Designing a minibinder for a Eubacteriales DNA repair protein

How can a small protein grip a surface that mixes greasy side chains, charged groups and the exposed backbone of a strand? This site on a DNA repair protein from Eubacteriales presents all three, where a helix lies beside a sheet.

The target, possibly one domain of the full protein: MDIKILTVRLEGNRVESRDIPKIRGYLAGRFPQYLELHNHLGENKFNYGYPVIQYKSINGVPNILAINEASKILIDIFYDVKEIDMKDKVMSILEKGYVLKTRELKTTERMIEYRFLSPWLALNQENYEKFINSDSGERVEILKKILTGNILSMAKGLGYCVDKPIEVFVNLRPVQVNYKNRKMIGFKGEFITNFIIPDYLGLGKSVARGFGTVERVGKGFV

The 63-residue starting binder: MIYLDRSSLIALMRRLISVVAEKRGDKAFYRRGMQALRDADVDELTIFVTKKPVKVEAKRRRR

Backbone model:
């Protein structure tokens, strides 16, 4: 399945990942008529639990990513965004890179390698307890199962019907994440799967805020 | 079904060019943007908006 992706890059600006929620808050507040910018409640339009507008810091550069029909929202509003109130300062936007493209989202016969550019928030309260009480082998199996579910949830949310089993192999390490004034365990590293994931889409919790952002490593193996 | 996906993508690309051109009052950019879309195989559009003249690129991507 092909999906349309618009990325707006603020190439003249530097914003750390922890400050990306301020960009989301500003845009959602300025354009409250577009629920996709802030609160993607499971409305019947095009959000089935996967955020169609996502905010990222990629190598320190702010990116706003919109999927399919959500691209129209950014096209219509973002030219007039000349500054962003970051609360402790006003950030001027002088340069905007728009990249509008089509990308594949599908199962494949090949295993493809990805890395997490930002921590993957895999665990909820229930499976966190199971994870910390498991040995290293069981931990790997838990993460493989959760990542498989996250890929399936993304596919479902974007309207792709998965027609063959998803296989996942992980090489991940825990990292400490401060989230909503709480310390949490996230994961960074690499994984391989038989699913094509367009660059900079996120997996897991808080994808709209830039967590779990993935990038393909090379062209993959055949 | 594939032609519907291509039509929707091209429509979004035209919308992006039109919005940027309208907001800038830039007829030359509009013409360059629309000419860049004449290739039916265009599946990527890049627009750089700066204080300088706006640049537009369209790239062919074939499977």
């Amino acid at each position: 399945m092909d999906i349309k992706i618009l990325t707006v890059r603020l190439e003249g600006n530097r914003v750390e990942s922890r400050d990306i929620p301020k960009i989301r808050g500003y845009l959602a507040g300025r354009f409250p008529q577009y629920l996709e910018l802030h609160n993607h409640l499971g409305e019947n339009k095009f959000n089935y639990g996967y955020p169609v507008i996502q905010y990222k810091s990629i190598n320190g550069v702010p990116n706003i990513l919109a999927i399919n029909e959500a691209s129209k929202i950014l096209i219509d509003i973002f030219y007039d965004v000349k500054e962003i109130d970051m609360k402790d300062k006003v950030m001027s936007i002088l340069e905007k890179g728009y990249v509008l493209k089509t990308r594949e989202l599908k199962t494949t016969e090949r295993m493809i390698e990805y890395r997490f550019l930002s921590p993957w928030l895999a665990l909820n309260q229930e499976n966190y307890e199971k994870f910390i009480n498991s040995d290293s082998g069981e931990r790997v199996e838990i993460l493989k199962k959760i990542l498989t579910g996250n890929i399936l949830s993304m596919a479902k949310g974007l309207g792709y019907c998965v027609d063959k089993p998803i296989e996942v192999f992980v090489n991940l390490r825990p990292v400490q994440v401060n989230y909503k004034n709480r310390k949490m365990i996230g994961f960074k590293g690499e994984f391989i799967t038989n699913f094509i994931i367009p660059d900079y889409l996120g997996l897991g919790k808080s994808v709209a805020r830039g967590f779990g952002t993935v990038e393909r490593v090379g062209k993959g193996f055949v | 079904m594939i032609y519907l996906d291509r039509s929707s993508l091209i429509a979004l690309m035209r919308r992006l060019i039109s919005v940027v051109a309208e907001k800038r009052g830039d007829k030359a950019f509009y013409r360059r943007g629309m000419q860049a879309l004449r290739d039916a195989d265009v599946d990527e559009l890049t627009i750089f908006v700066t204080k300088k003249p706006v640049k537009v690129e369209a790239k062919r991507r074939r499977r």

Structures and binding changes alike are computed predictions, not laboratory measurements.

The binder's first helix rests against target I75, Y79, Y98 and L100, while its first strand pairs with the target backbone from K96 to T102. Each candidate is made from, and compared with, the best design so far, called the parent. Residues belong to the binder unless marked as the target's.

1. Problem: What do R15Y and E44Q do to the starting design? Solution: Predicted binding is greatly reduced. In the parent, R15 forms a salt bridge with target D76, and E44 with target R103. Neutral replacements cannot keep these charge pairs, which may matter, but the candidate has no reliable bound structure to inspect.

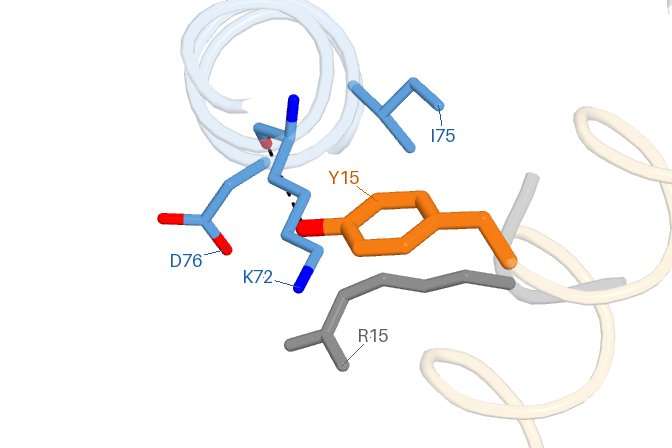
R15Y beside target K72, I75 and D76, with the old side chain gray, the new one orange and target residues blue. Here and below, any dashes link polar atoms that lie close in one sampled model; some don't hold up in repeat predictions, and the text doesn't count them.

2. Problem: How do M13K and L16F fare? Solution: They are predicted to impair binding severely. M13 lies against target L100, and L16 against target I75 and Y98; after mutation, the binder's placement is uncertain. A charge on this greasy patch, a bulky ring, or both could be responsible.

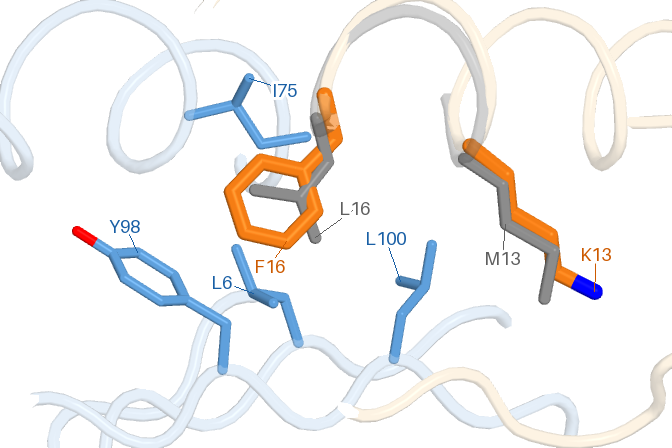
M13K and L16F near target L6, I75, Y98 and L100.

3. Problem: What follows from E44Q with K51E? Solution: Predicted binding is about unchanged, so the parent stays. Q44 keeps contact with target V99 and K101 but gives up the salt bridge to target R103. In a loop, K51 only grazes target L94, whereas E51 hydrogen-bonds to its backbone and pairs with target K82. Gain and loss may cancel, or both may be minor.

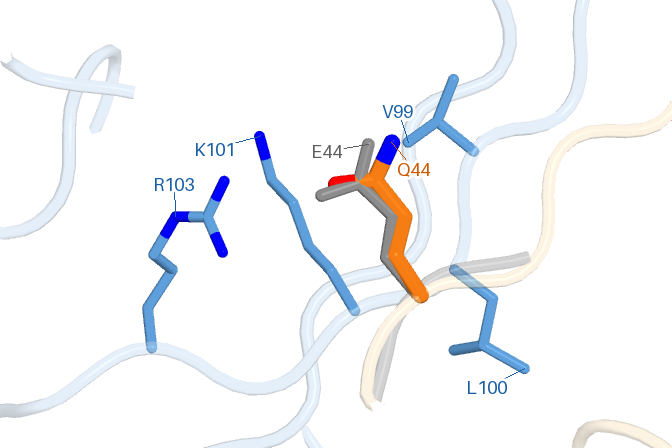
E44Q with target V99, L100, K101 and R103.

4. Problem: What happens with E44D and K51R, which preserve both charges? Solution: The modelled interaction gets much weaker. The shorter D44 still pairs with target R103 but no longer reaches target V99. R51 finds no lasting partner, and L9 loses target T102. Packing at position 44 may count for more than charge, though its effect is not isolated.

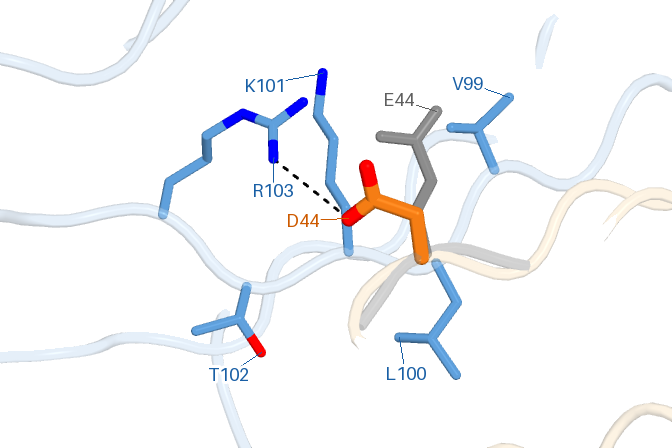
E44D along target V99 to R103.

5. Problem: How does the first helix take L12F and L16V? Solution: By the model, this candidate is far less likely to bind. L12 originally touches target K4, K72 and I75, and L16 touches target I75 and Y98. The new contacts are unresolved, but enlarging one leucine and shortening the other plausibly spoils the fit, and valine suits helices less well.

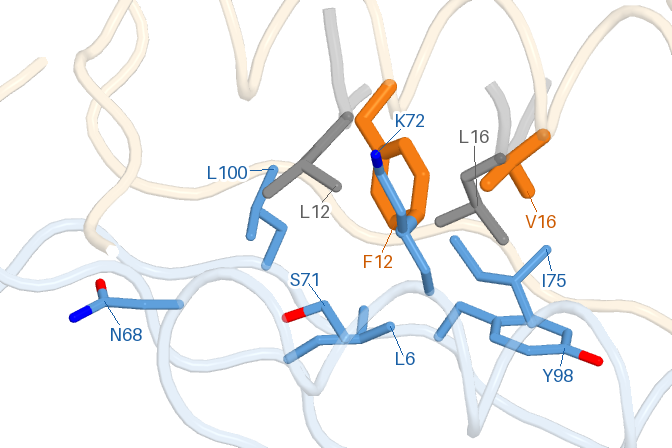
L12F and L16V near target K72, I75, Y98 and L100.

6. Problem: What is the effect of L9Y with R61K? Solution: The pair is predicted to diminish binding sharply. Helix residue L9 nestles among target K4, L100 and T102; tyrosine keeps only the lysine, while L4 gains contact with target K4 and N68. Loop position 61 has no stable contact either way, so lost packing at position 9 is the likelier cause.

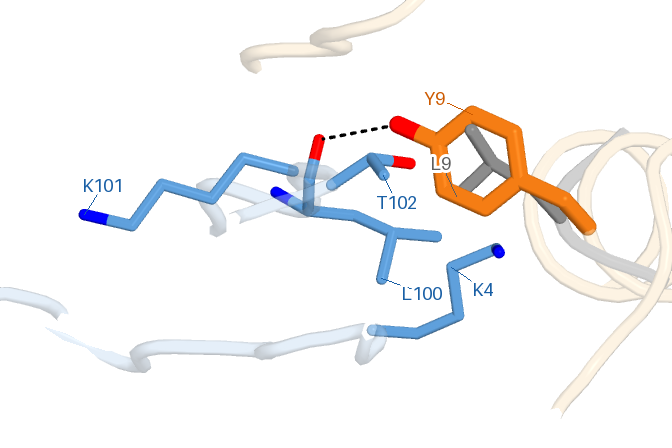
L9Y with target K4, L100, K101 and T102.

7. Problem: What comes of combining L16F, R24E and E44D? Solution: Predicted binding falls steeply, with no dependable bound arrangement. The mutations alter helix residues touching target I75, Y98 and Y79, plus the strand residue over target V99. L16F and E44D each appeared in an earlier poor candidate, but blame cannot be divided among the three.

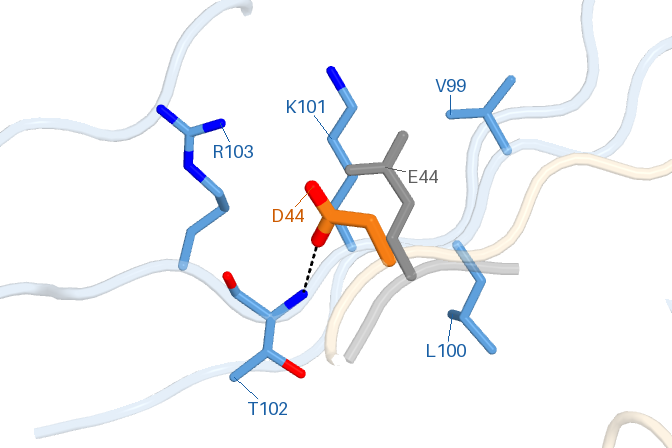
E44D beside target V99, K101 and R103.

8. Problem: How do the polar mutations L9Q and I47T perform? Solution: The modelled interaction becomes far weaker, and the binder cannot be placed with confidence. Glutamine probably suits target L100 less well than L9 does. I47 bonds to target Y98 through its backbone, which threonine could also do, so the contacts leave its role unexplained.

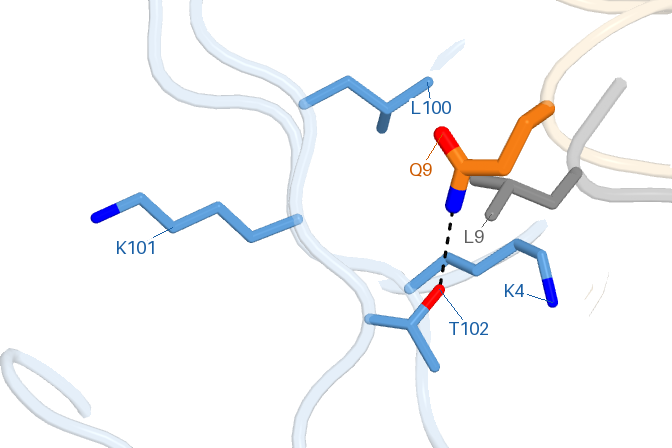
L9Q near target K4, L100, K101 and T102.

9. Problem: What about E44P with V54A? Solution: These are predicted to impair binding greatly, leaving the complex ill-defined. Proline lacks a backbone NH and could distort the strand where E44 meets target V99, K101 and R103. V54, on the second strand, has no steady target partner, so any effect there may act through the fold.

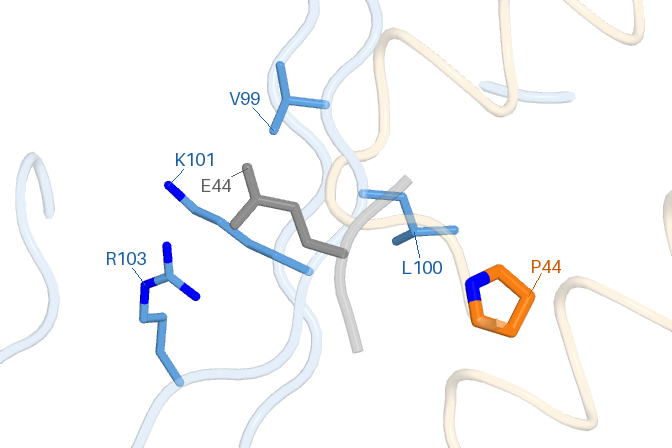
E44P, laid onto the parent's pose, near target V99, L100, K101 and R103.

10. Problem: How does the first strand respond to D43W and E44Y? Solution: Predicted binding is much reduced. W43 lacks the backbone hydrogen bond that D43 makes to target T102, and Y44 keeps target K101 but loses target V99 and R103. Adjacent large rings may disturb strand pairing. Gains elsewhere, including a salt bridge from R61 to target D2, do not compensate.

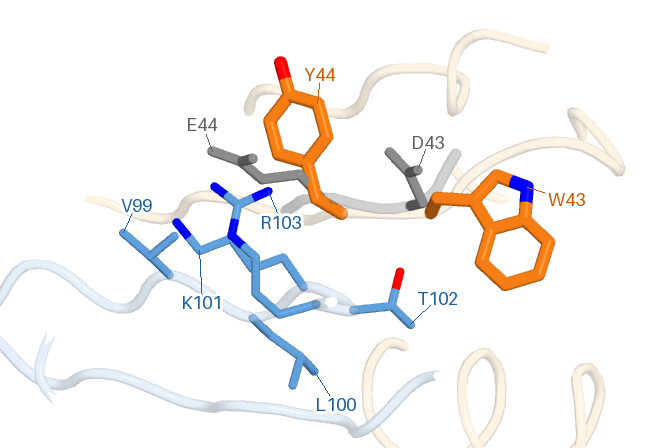
D43W and E44Y along target V99 to R103.

11. Problem: What results from L12W, T50M and R61E? Solution: The model makes binding far less likely. W12 retains target K4 and K72 but loses target I75, and L9 slips off target T102. M50 touches target E95 as threonine did, and position 61 remains unengaged. This suggests that tryptophan fits the leucine's space poorly.

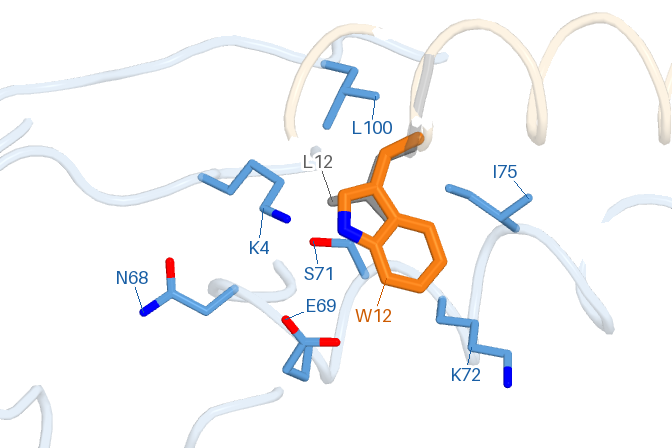
L12W among target K4, S71, K72, I75 and L100.

12. Problem: Where do V20L, R24M and E44Q lead? Solution: They are predicted to improve binding, and this candidate becomes the parent. V20 touches target Y79, while the longer L20 also reaches target Y98. M24 keeps arginine's contact with target Y79 without the charge. Q44 holds target V99 and K101 without the salt bridge, and F48 gains target G97. Better nonpolar cover of the tyrosines is a plausible explanation, though no mutation earns sole credit.

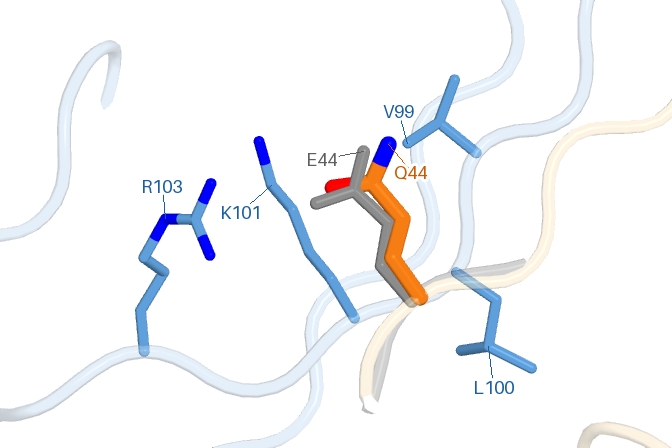
E44Q beside target V99, L100, K101 and R103.

13. Problem: What do L12W, L20Y and M24W do to this parent? Solution: The modelled interaction weakens drastically, and no trustworthy pose emerges. L12 sits against target K4 and K72, L20 against target Y79 and Y98, and M24 against target Y79. Large rings at all three positions may crowd the helix away from the target.

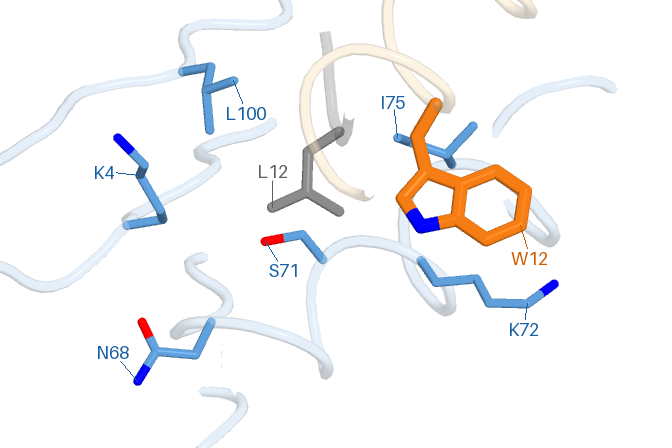
L12W near target K4, K72, I75 and L100.

14. Problem: How do D43V and P53G compare with the parent? Solution: Predicted binding is improved, and both are carried forward. The parent's D43 only brushes the target strand, whereas V43 restores the backbone hydrogen bond to target T102 seen at the start. Valine's preference for strands may help. Position 53, on the second strand, makes no lasting target contact before or after, but could contribute indirectly. Meanwhile, F48 loses target G97 and V49 loses target Y79.

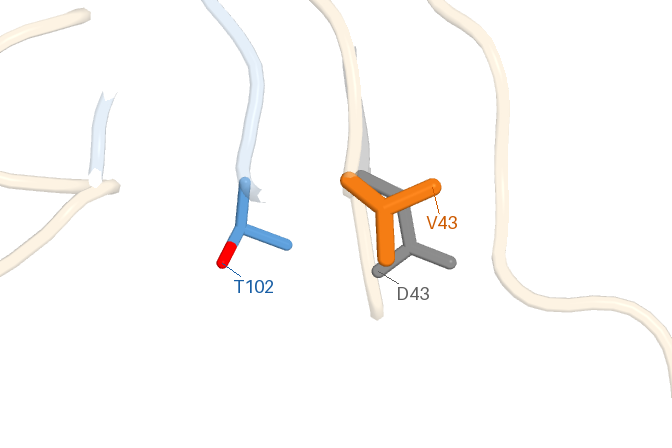
D43V beside target T102.

15. Problem: What happens with R15Y, A36L and F48I? Solution: Predicted binding is essentially unchanged, and the parent stays. Y15 keeps contact with target K72 and I75, trades the salt bridge to target D76 for a hydrogen bond, and removes a positive charge near target K72. I48 gains target E95, while L36, on the second helix, stays off the interface. Elsewhere, L12 gains packing and S7 loses hydrogen bonds, so effects may offset. R15Y is tolerated here alongside Q44, so lost salt bridges alone seem insufficient to explain candidate 1.

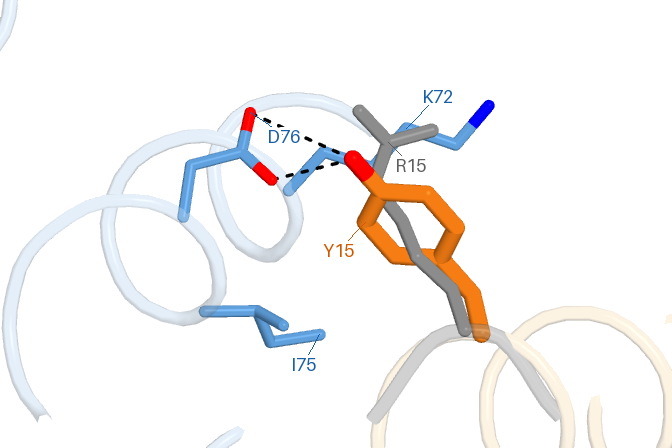
R15Y with target K72, I75 and D76.

The best design is candidate 14, which carries V20L, R24M, D43V, E44Q and P53G and is far more likely to bind than the start, by the model.

Its sequence: MIYLDRSSLIALMRRLISVLAEKMGDKAFYRRGMQALRDADVVQLTIFVTKKGVKVEAKRRRR

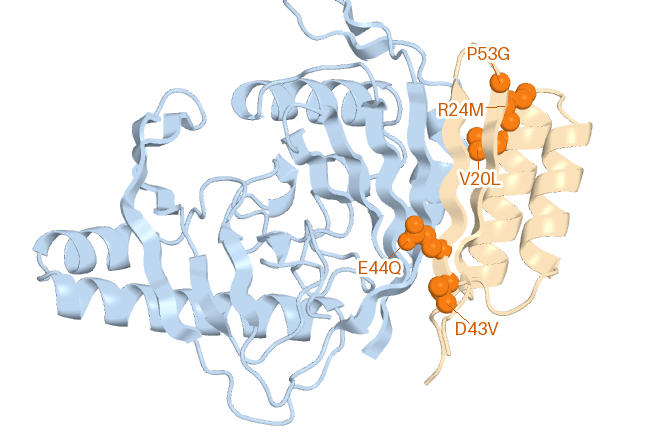
The final complex, with the target pale blue, the binder pale orange and side chains that differ from the start as orange spheres.

What does this target want? The predictions favor a helix with a nonaromatic, hydrophobic face: L9 and M13 on target L100, L12 against target K4 and K72, L16 and V19 on target I75, and L20 and M24 on target Y79, with L16 and L20 also covering target Y98. Polar partners line the rim, where S7 bonds to target E69, K23 pairs with target D80, and arginine or tyrosine at position 15 meets target D76.

They also favor a strand whose V43, L45, I47 and V49 hydrogen-bond to the target backbone, with glutamine or glutamate at position 44 reaching target V99. Because mutations came in groups, the warnings are tentative: avoid aromatic rings at positions 9, 12 and 16, polar or charged side chains at 9 and 13, and aspartate, proline or tyrosine at 44.